User: A phenylalanine on a loop of this target, a HAD family hydrolase from Archaeoglobi, meets both helices of a 69-residue minibinder. How do replacements in the binder affect the interface?

The target sequence is MHQVIQQRKPESSGESSRFELIAFDLDGTLIELNIPFDEIRRELGIEGRFILESIMDEKDLQRRQEMLRVLESYELRCAMEARPAYYAVELVNGLDAIKGVITRNSRRSAEIVAERLGFEFDFIIGREDAEPKPSPEPLNLALRMFDVSPSKALMVGDFLFDLLSGKAAGAKTALILTDRNRGMAKSFIQHADYVFESLKELADFLEVEQ

The starting binder is MTKEELFQKIKKEAEETFAEMVEEQKKIEAEEGPDSPKNKGFFNILEYFHNQWHYVKQYHKEQKEAEEQ

Co-folded model of the target and the binder:
Amino acid sequence: MHQVIQQRKPESSGESSRFELIAFDLDGTLIELNIPFDEIRRELGIEGRFILESIMDEKDLQRRQEMLRVLESYELRCAMEARPAYYAVELVNGLDAIKGVITRNSRRSAEIVAERLGFEFDFIIGREDAEPKPSPEPLNLALRMFDVSPSKALMVGDFLFDLLSGKAAGAKTALILTDRNRGMAKSFIQHADYVFESLKELADFLEVEQ
Amino acid sequence: MTKEELFQKIKKEAEETFAEMVEEQKKIEAEEGPDSPKNKGFFNILEYFHNQWHYVKQYHKEQKEAEEQ
Repeated sequence: MHQVIQQRKPESSGESSRFELIAFDLDGTLIELNIPFDEIRRELGIEGRFILESIMDEKDLQRRQEMLRVLESYELRCAMEARPAYYAVELVNGLDAIKGVITRNSRRSAEIVAERLGFEFDFIIGREDAEPKPSPEPLNLALRMFDVSPSKALMVGDFLFDLLSGKAAGAKTALILTDRNRGMAKSFIQHADYVFESLKELADFLEVEQ
Repeated sequence: MTKEELFQKIKKEAEETFAEMVEEQKKIEAEEGPDSPKNKGFFNILEYFHNQWHYVKQYHKEQKEAEEQ
């Protein structure tokens, strides 16, 4: 169990009281998502098709297993080379709220990333800890751990499932626009209570709300 | 709302959103070609969505099978 005692000193008056707990998605939100799908497709010989669909359609079980191994090797490399998104460490470490990660990565991998990049989280909920987003269960787990009402929670992410998960838990939701997701945001922005152009904007908002 | 009812609601939203994104990708491909950076970028977004949704459906299927024991 990893628990980080509150990082801000008591007596920090004027800190945001709007949210007592803030949960972040990791991939694509706090760290850059850089899986080279085009390169993977070229290596597998499946240009113009979805990778997982092509793997599941492969009838030769030995070939299918080889395709899965290739995909997994790329995903592992990307996780070990992860870089923080603009202003991510500053935002997280500057928050006076309980803050943490809800990720599809293993809890251990997320812990390694957090240590390597210097994130100071109060909780990390990995793929093995709860039913995956868009289920509300990961956020509900965090809320129970810290005895926080959903109405005082913010779920922050860059993808539809982050928003659906937070909404289902009864929390407020924030969508972070990135170059990667801007083209699809119009399809799910209706599920966001807040939309920000960057993590820096979110940081400014949380300070202004105080 | 039951856990199954919540899943079915989320499933409907996710699948409708994916269908909208596929339609948008087809328009981009027709206008700019399959090899354009814009089309390649959007196709990779569809890939990400598809992969995430696949694992959610798999988890749900396995959970239901366990409950039926």

Expert: That residue is target Phe161. All structures and binding changes here are computed predictions, not experimental observations. Each trial is compared with the parent sequence, meaning the best design so far.

User: Binder Leu46, in helix 2, rests against target Phe50. Assess whether Leu46 to Ile damages predicted binding.

Expert: It doesn't; predicted binding is stable, and the parent sequence stays. Ile46 still meets target Phe50, suggesting that either branched hydrocarbon can cover this ring.

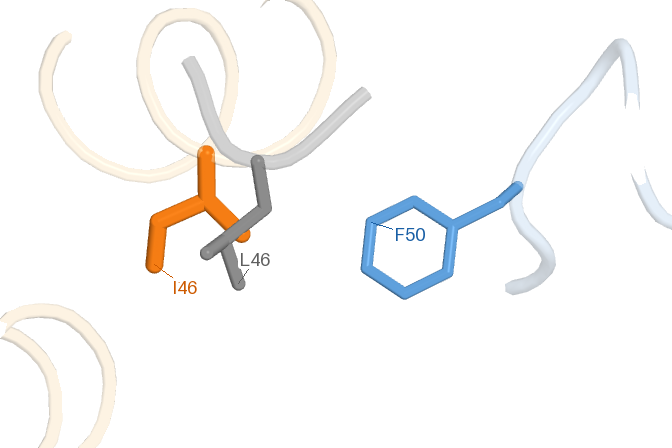
Binder Leu46 to Ile beside target Phe50, with the old side chain gray, the new one orange and target residues blue. Dashes in these pictures mark polar contacts in a single prediction; the text follows the consensus of the predictions, so the two can differ.

User: Binder Tyr59, late in helix 2, lies against target Glu131 and Pro132. Could Tyr59 to Val boost predicted affinity?

Expert: No, it is predicted to reduce binding, so Tyr59 stays. Val59 touches target Pro132 but no longer Glu131. Valine is probably too short to engage this loop fully, and new contacts from binder Tyr55 and Gln63 do not appear to compensate.

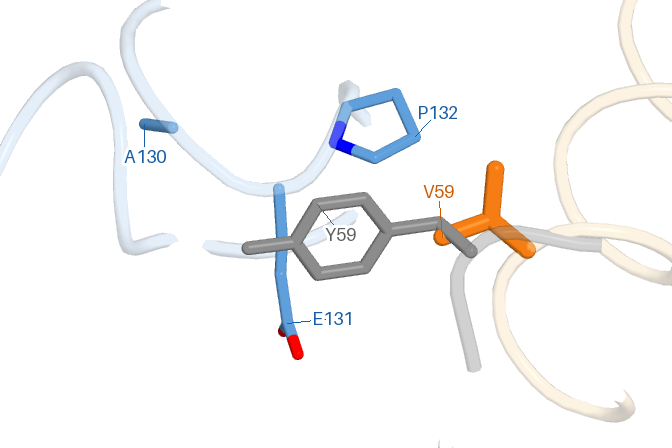
Binder Tyr59 to Val, with target Ala130, Glu131 and Pro132.

User: Binder Thr17, in helix 1, touches target Leu160 and Ser187. Summarise the binding consequence of Thr17 to Lys.

Expert: Reduced binding is predicted, and the replacement is dropped. Lys17 hydrogen-bonds to target Ser187 but loses Leu160. A compact side chain may suit this partly nonpolar spot better than a long, charged one.

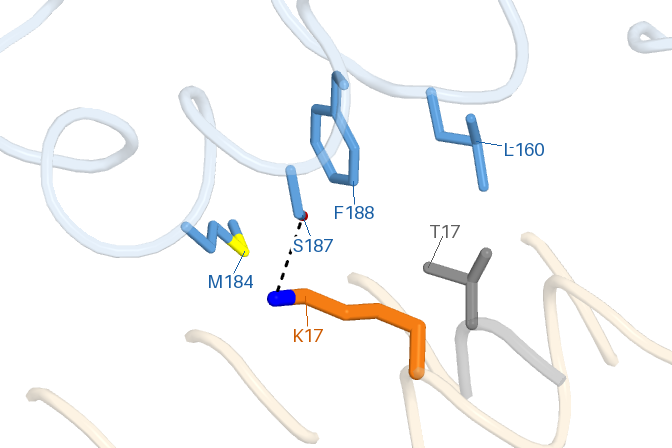
Binder Thr17 to Lys, with target Leu160, Met184, Ser187 and Phe188.

User: Back at binder Tyr59, beside target Glu131 and Pro132, what's Tyr59 to Arg likely to do to binding?

Expert: The prediction is enhanced binding, and Arg59 enters the parent sequence. It keeps the contact with target Pro132 and hydrogen-bonds to the backbone of target Ala130. Arginine offers the reach that valine lacks, with a donor group that probably suits the loop's exposed carbonyl oxygens.

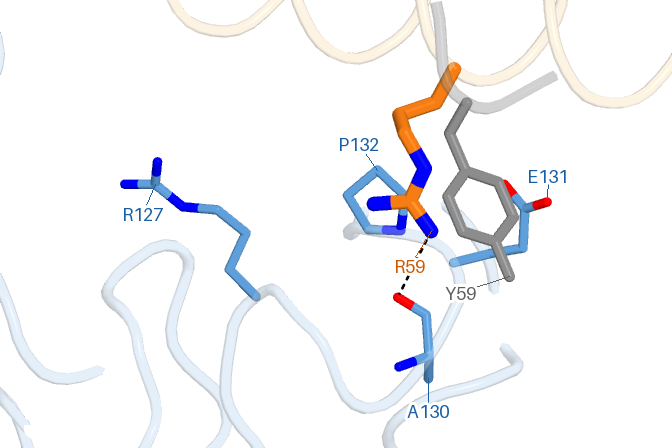
Binder Tyr59 to Arg, with target Arg127, Ala130, Glu131 and Pro132.

User: In this parent sequence, Lys3 of helix 1 forms a salt bridge with target Glu131. Assess whether Lys3 to Arg damages predicted binding.

Expert: It does; predicted binding suffers greatly, so Lys3 stays. Arg3 pairs with target Glu131 and Glu137, while binder Glu20 loses a hydrogen bond to target Ser187. These contacts do not explain so large a drop.

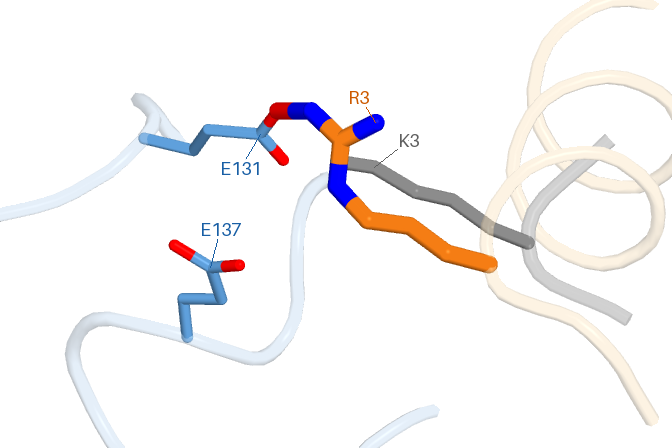
Binder Lys3 to Arg, with target Glu131 and Glu137.

User: Binder Phe43, in helix 2, leans on target Phe50. Could Phe43 to Gly strengthen modelled binding?

Expert: No, modelled binding falls sharply, and Phe43 is retained. Gly43 only grazes target Arg49, and binder Phe18 and Asn44 lose their respective contacts with target Phe50 and Phe37. Despite new contacts farther along the helix, removing the ring probably uncovers a nonpolar patch, and glycine may also loosen the helix.

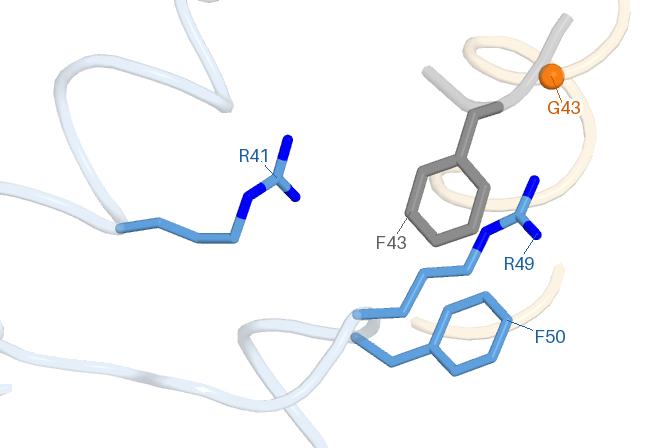
Binder Phe43 to Gly, with target Arg41, Arg49 and Phe50.

User: Binder Met21, in helix 1, contacts target Met184. Summarise what Met21 to Asn means for binding.

Expert: Enhanced binding is predicted, and Asn21 is carried forward. It still touches target Met184 and takes over from binder Glu20 in hydrogen-bonding to target Ser187. Binder Leu46 also reaches that methionine now. The short amide seems to suit a spot where a hydroxyl borders nonpolar surface.

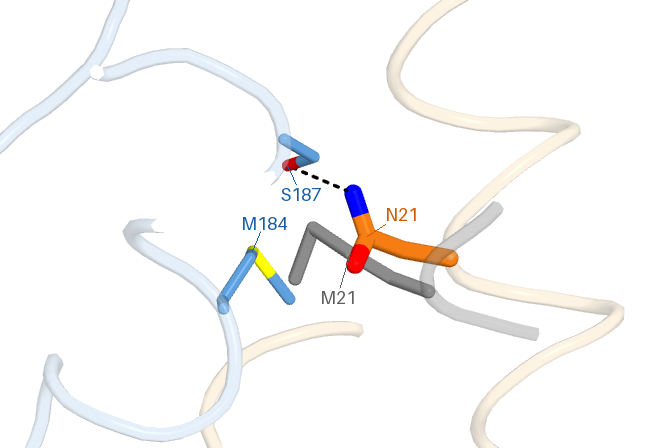
Binder Met21 to Asn, with target Met184 and Ser187.

User: Binder Glu47, in helix 2, sits against target Phe37, Phe50 and Ile51, with a salt bridge to target Arg41 and a hydrogen bond to the Ile51 backbone. What's Glu47 to Tyr likely to do?

Expert: It is expected to diminish binding greatly, so Glu47 stays. Tyr47 keeps the nonpolar contacts but loses both the salt bridge and the backbone bond. The carboxylate probably supplies an anchor that an aromatic ring cannot replace.

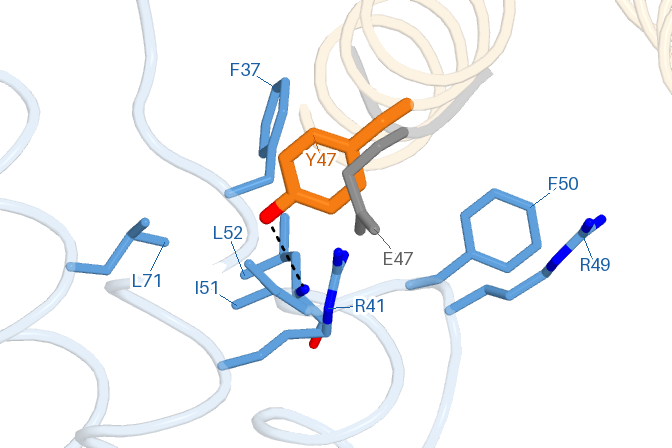
Binder Glu47 to Tyr, with target residues including Phe37, Arg41, Phe50 and Ile51.

User: Binder Ala14, in helix 1, touches target Phe161. Assess whether Ala14 to Ile harms computed binding.

Expert: It doesn't; computed binding improves, and Ile14 joins the parent sequence. It reaches target Pro134 and Leu164 as well as Phe161, while binder Phe49 gains contact with target Met184. The larger hydrocarbon probably fills space that alanine leaves empty.

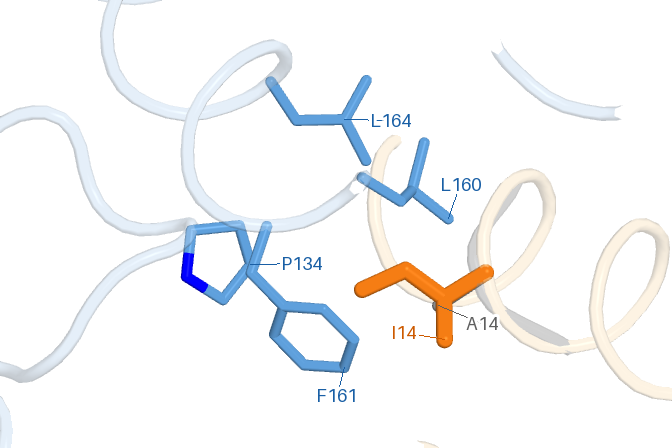
Binder Ala14 to Ile, with target Pro134, Leu160, Phe161 and Leu164.

User: Binder Asn21 touches target Met184 and hydrogen-bonds to target Ser187. Could Asn21 to Val boost predicted affinity?

Expert: No, binding is predicted to be much weaker, and Asn21 remains. Val21 still meets target Met184, but its side chain cannot hydrogen-bond, and binder Leu6, Glu13 and Phe42 also lose contacts. Since asparagine outranks both methionine and valine, its polar link likely matters.

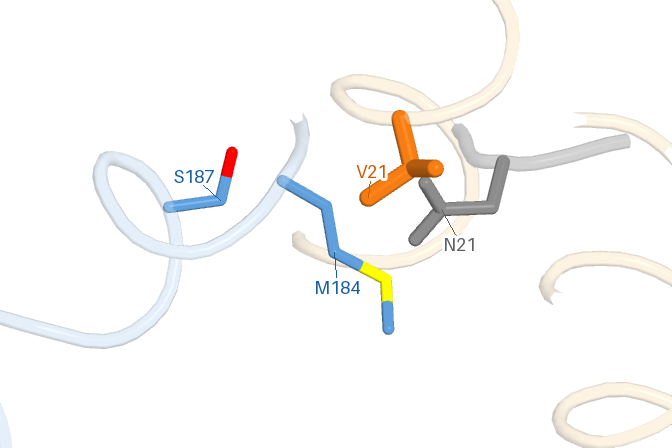
Binder Asn21 to Val, with target Met184 and Ser187.

User: Binder Trp53, in helix 2, lies against target Phe161. Summarise the binding consequence of Trp53 to Ser.

Expert: Greatly reduced binding is predicted, so Trp53 is kept. The variant cannot be placed reliably on the target, leaving its contacts unknown. A small, polar serine presumably cannot cover target Phe161 as the broad indole does.

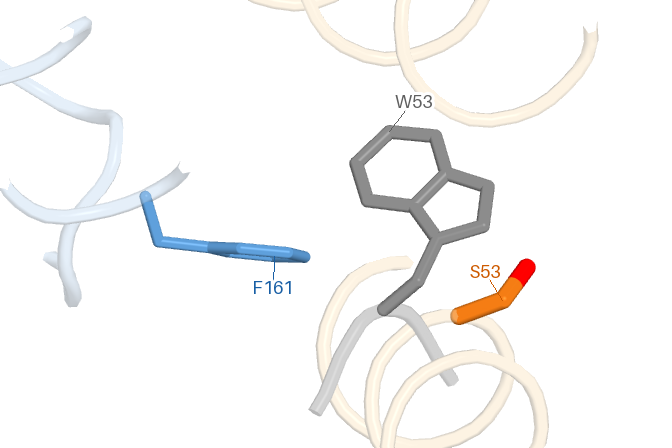
Binder Trp53 to Ser near target Phe161, with the variant overlaid on the parent sequence's pose.

User: Binder Phe49, in helix 2, nestles among target Phe159, Leu160, Phe161 and Met184. What's Phe49 to Met likely to do to binding?

Expert: Likely nothing, by the prediction, and the parent sequence stands. Met49 loses target Leu160 and Met184 but holds Phe159 and Phe161. A flexible hydrophobic chain spanning those rings appears sufficient.

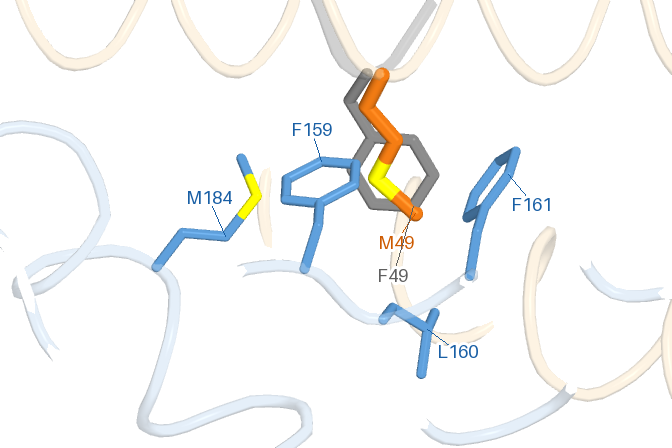
Binder Phe49 to Met, with target Phe159, Leu160, Phe161 and Met184.

User: Binder Tyr48, in helix 2, contacts target Leu33 and Phe159. Assess whether Tyr48 to Phe damages modelled binding.

Expert: It doesn't; modelled binding holds steady, and Tyr48 stays. Phe48 touches the same target residues, which suggests that the ring does the work and the hydroxyl adds little.

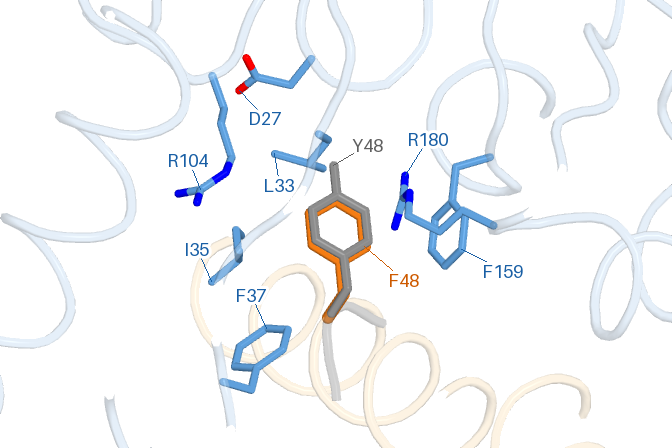
Binder Tyr48 to Phe, with target residues including Leu33, Phe37 and Phe159.

User: Binder Phe49 still meets target Phe159, Leu160, Phe161 and Met184. Could Phe49 to His raise predicted affinity?

Expert: No, it is expected to reduce binding and is not adopted. His49 retains only target Phe159, although binder Phe18 now reaches target Phe159 and Phe161. With methionine tolerated and the more polar histidine disfavored, hydrophobicity seems more important here than having a ring.

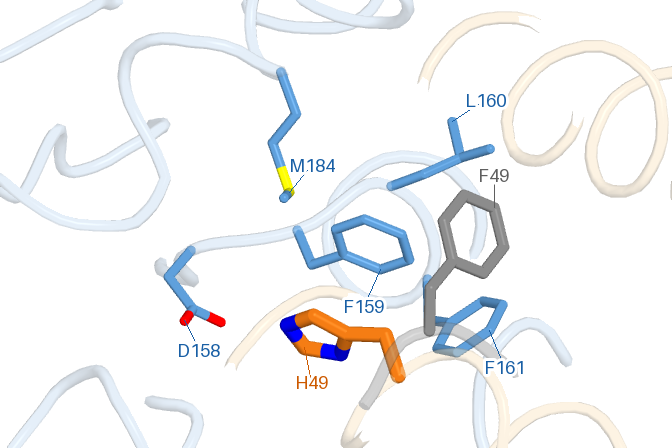
Binder Phe49 to His, with target Asp158, Phe159, Leu160, Phe161 and Met184.

User: Binder Ile14 touches target Pro134, Phe161 and Leu164. Summarise the effect of Ile14 to Val.

Expert: Essentially unaltered binding is predicted, and Ile14 remains. Val14 touches only target Phe161, while binder Trp53 picks up target Pro134. Isoleucine's longer reach thus looks dispensable, and modest bulk beyond alanine may be enough.

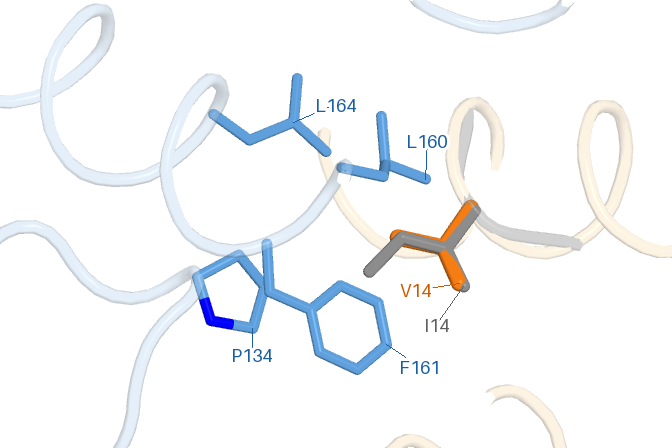
Binder Ile14 to Val, with target Pro134, Leu160, Phe161 and Leu164.

User: Binder Gln52, in helix 2, rests on target Arg104 and Phe161. What's Gln52 to Glu likely to do to binding?

Expert: Little change is predicted, so Gln52 stays. Glu52 keeps both neighbors and adds a salt bridge to target Arg104. The cost of drawing a charge out of water may cancel that attraction.

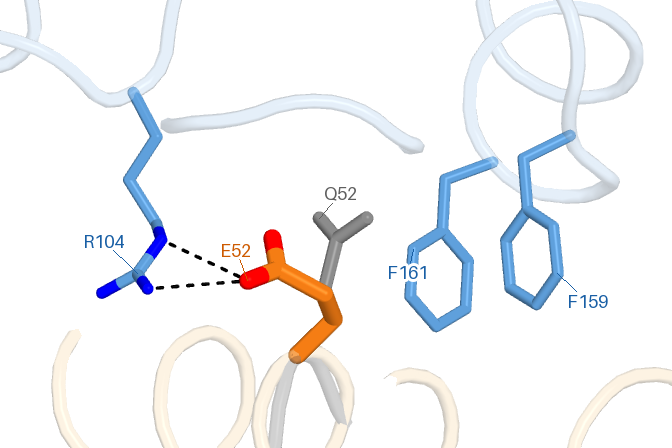
Binder Gln52 to Glu, with target Arg104, Phe159 and Phe161.

User: Binder Phe42, early in helix 2, covers target Gly183 and Met184. Assess whether Phe42 to Tyr damages predicted binding.

Expert: It doesn't; predicted binding stays level, and the parent sequence is unchanged. Tyr42 covers the same target residues, so the shared ring probably matters more than the added hydroxyl.

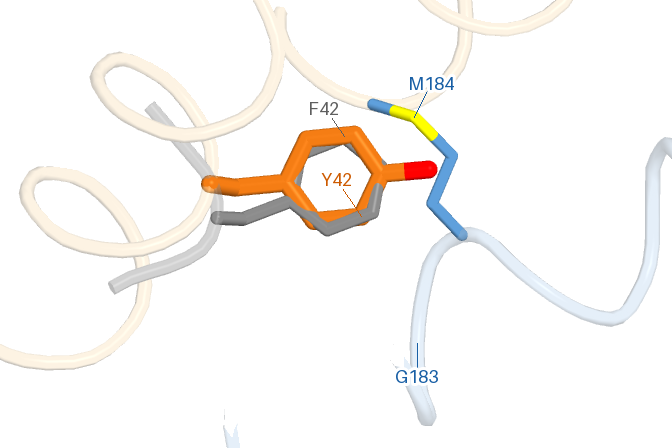
Binder Phe42 to Tyr, with target Gly183 and Met184.

User: Which design ranks best overall?

Expert: The one combining Ala14 to Ile, Met21 to Asn and Tyr59 to Arg. It ranks far above the start in predicted binding, and its interface is modelled with confidence.

Its sequence is MTKEELFQKIKKEIEETFAENVEEQKKIEAEEGPDSPKNKGFFNILEYFHNQWHYVKQRHKEQKEAEEQ

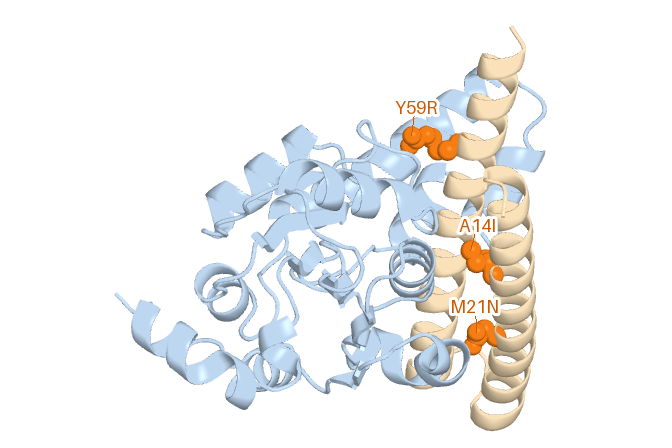
The whole final complex, with the target pale blue, the binder pale orange and side chains that differ from the start as orange spheres.

User: What does this target want from a binder?

Expert: The predictions favor a hydrophobic center around target Phe159 and Phe161. On the binder, that means Trp53, phenylalanine or methionine at 49, and isoleucine or valine at 14. Either phenylalanine or tyrosine serves at binder positions 42 and 48, while binder Phe43 covers the neighboring patch at target Phe50.

Around that center, they favor well-placed polar groups: binder Glu47 against target Arg41 and the Ile51 backbone, binder Asn21 at target Ser187, and binder Arg59 reaching the backbone of target Arg127 and Ala130.

They disfavor stripping the binder's rings at 43 or 53 down to tiny residues, histidine at 49, lysine at 17, tyrosine at 47, and valine at 21 or 59. An extra salt bridge is no guarantee of a gain, since binder Glu52 leaves predicted binding level and binder Arg3 lowers it greatly.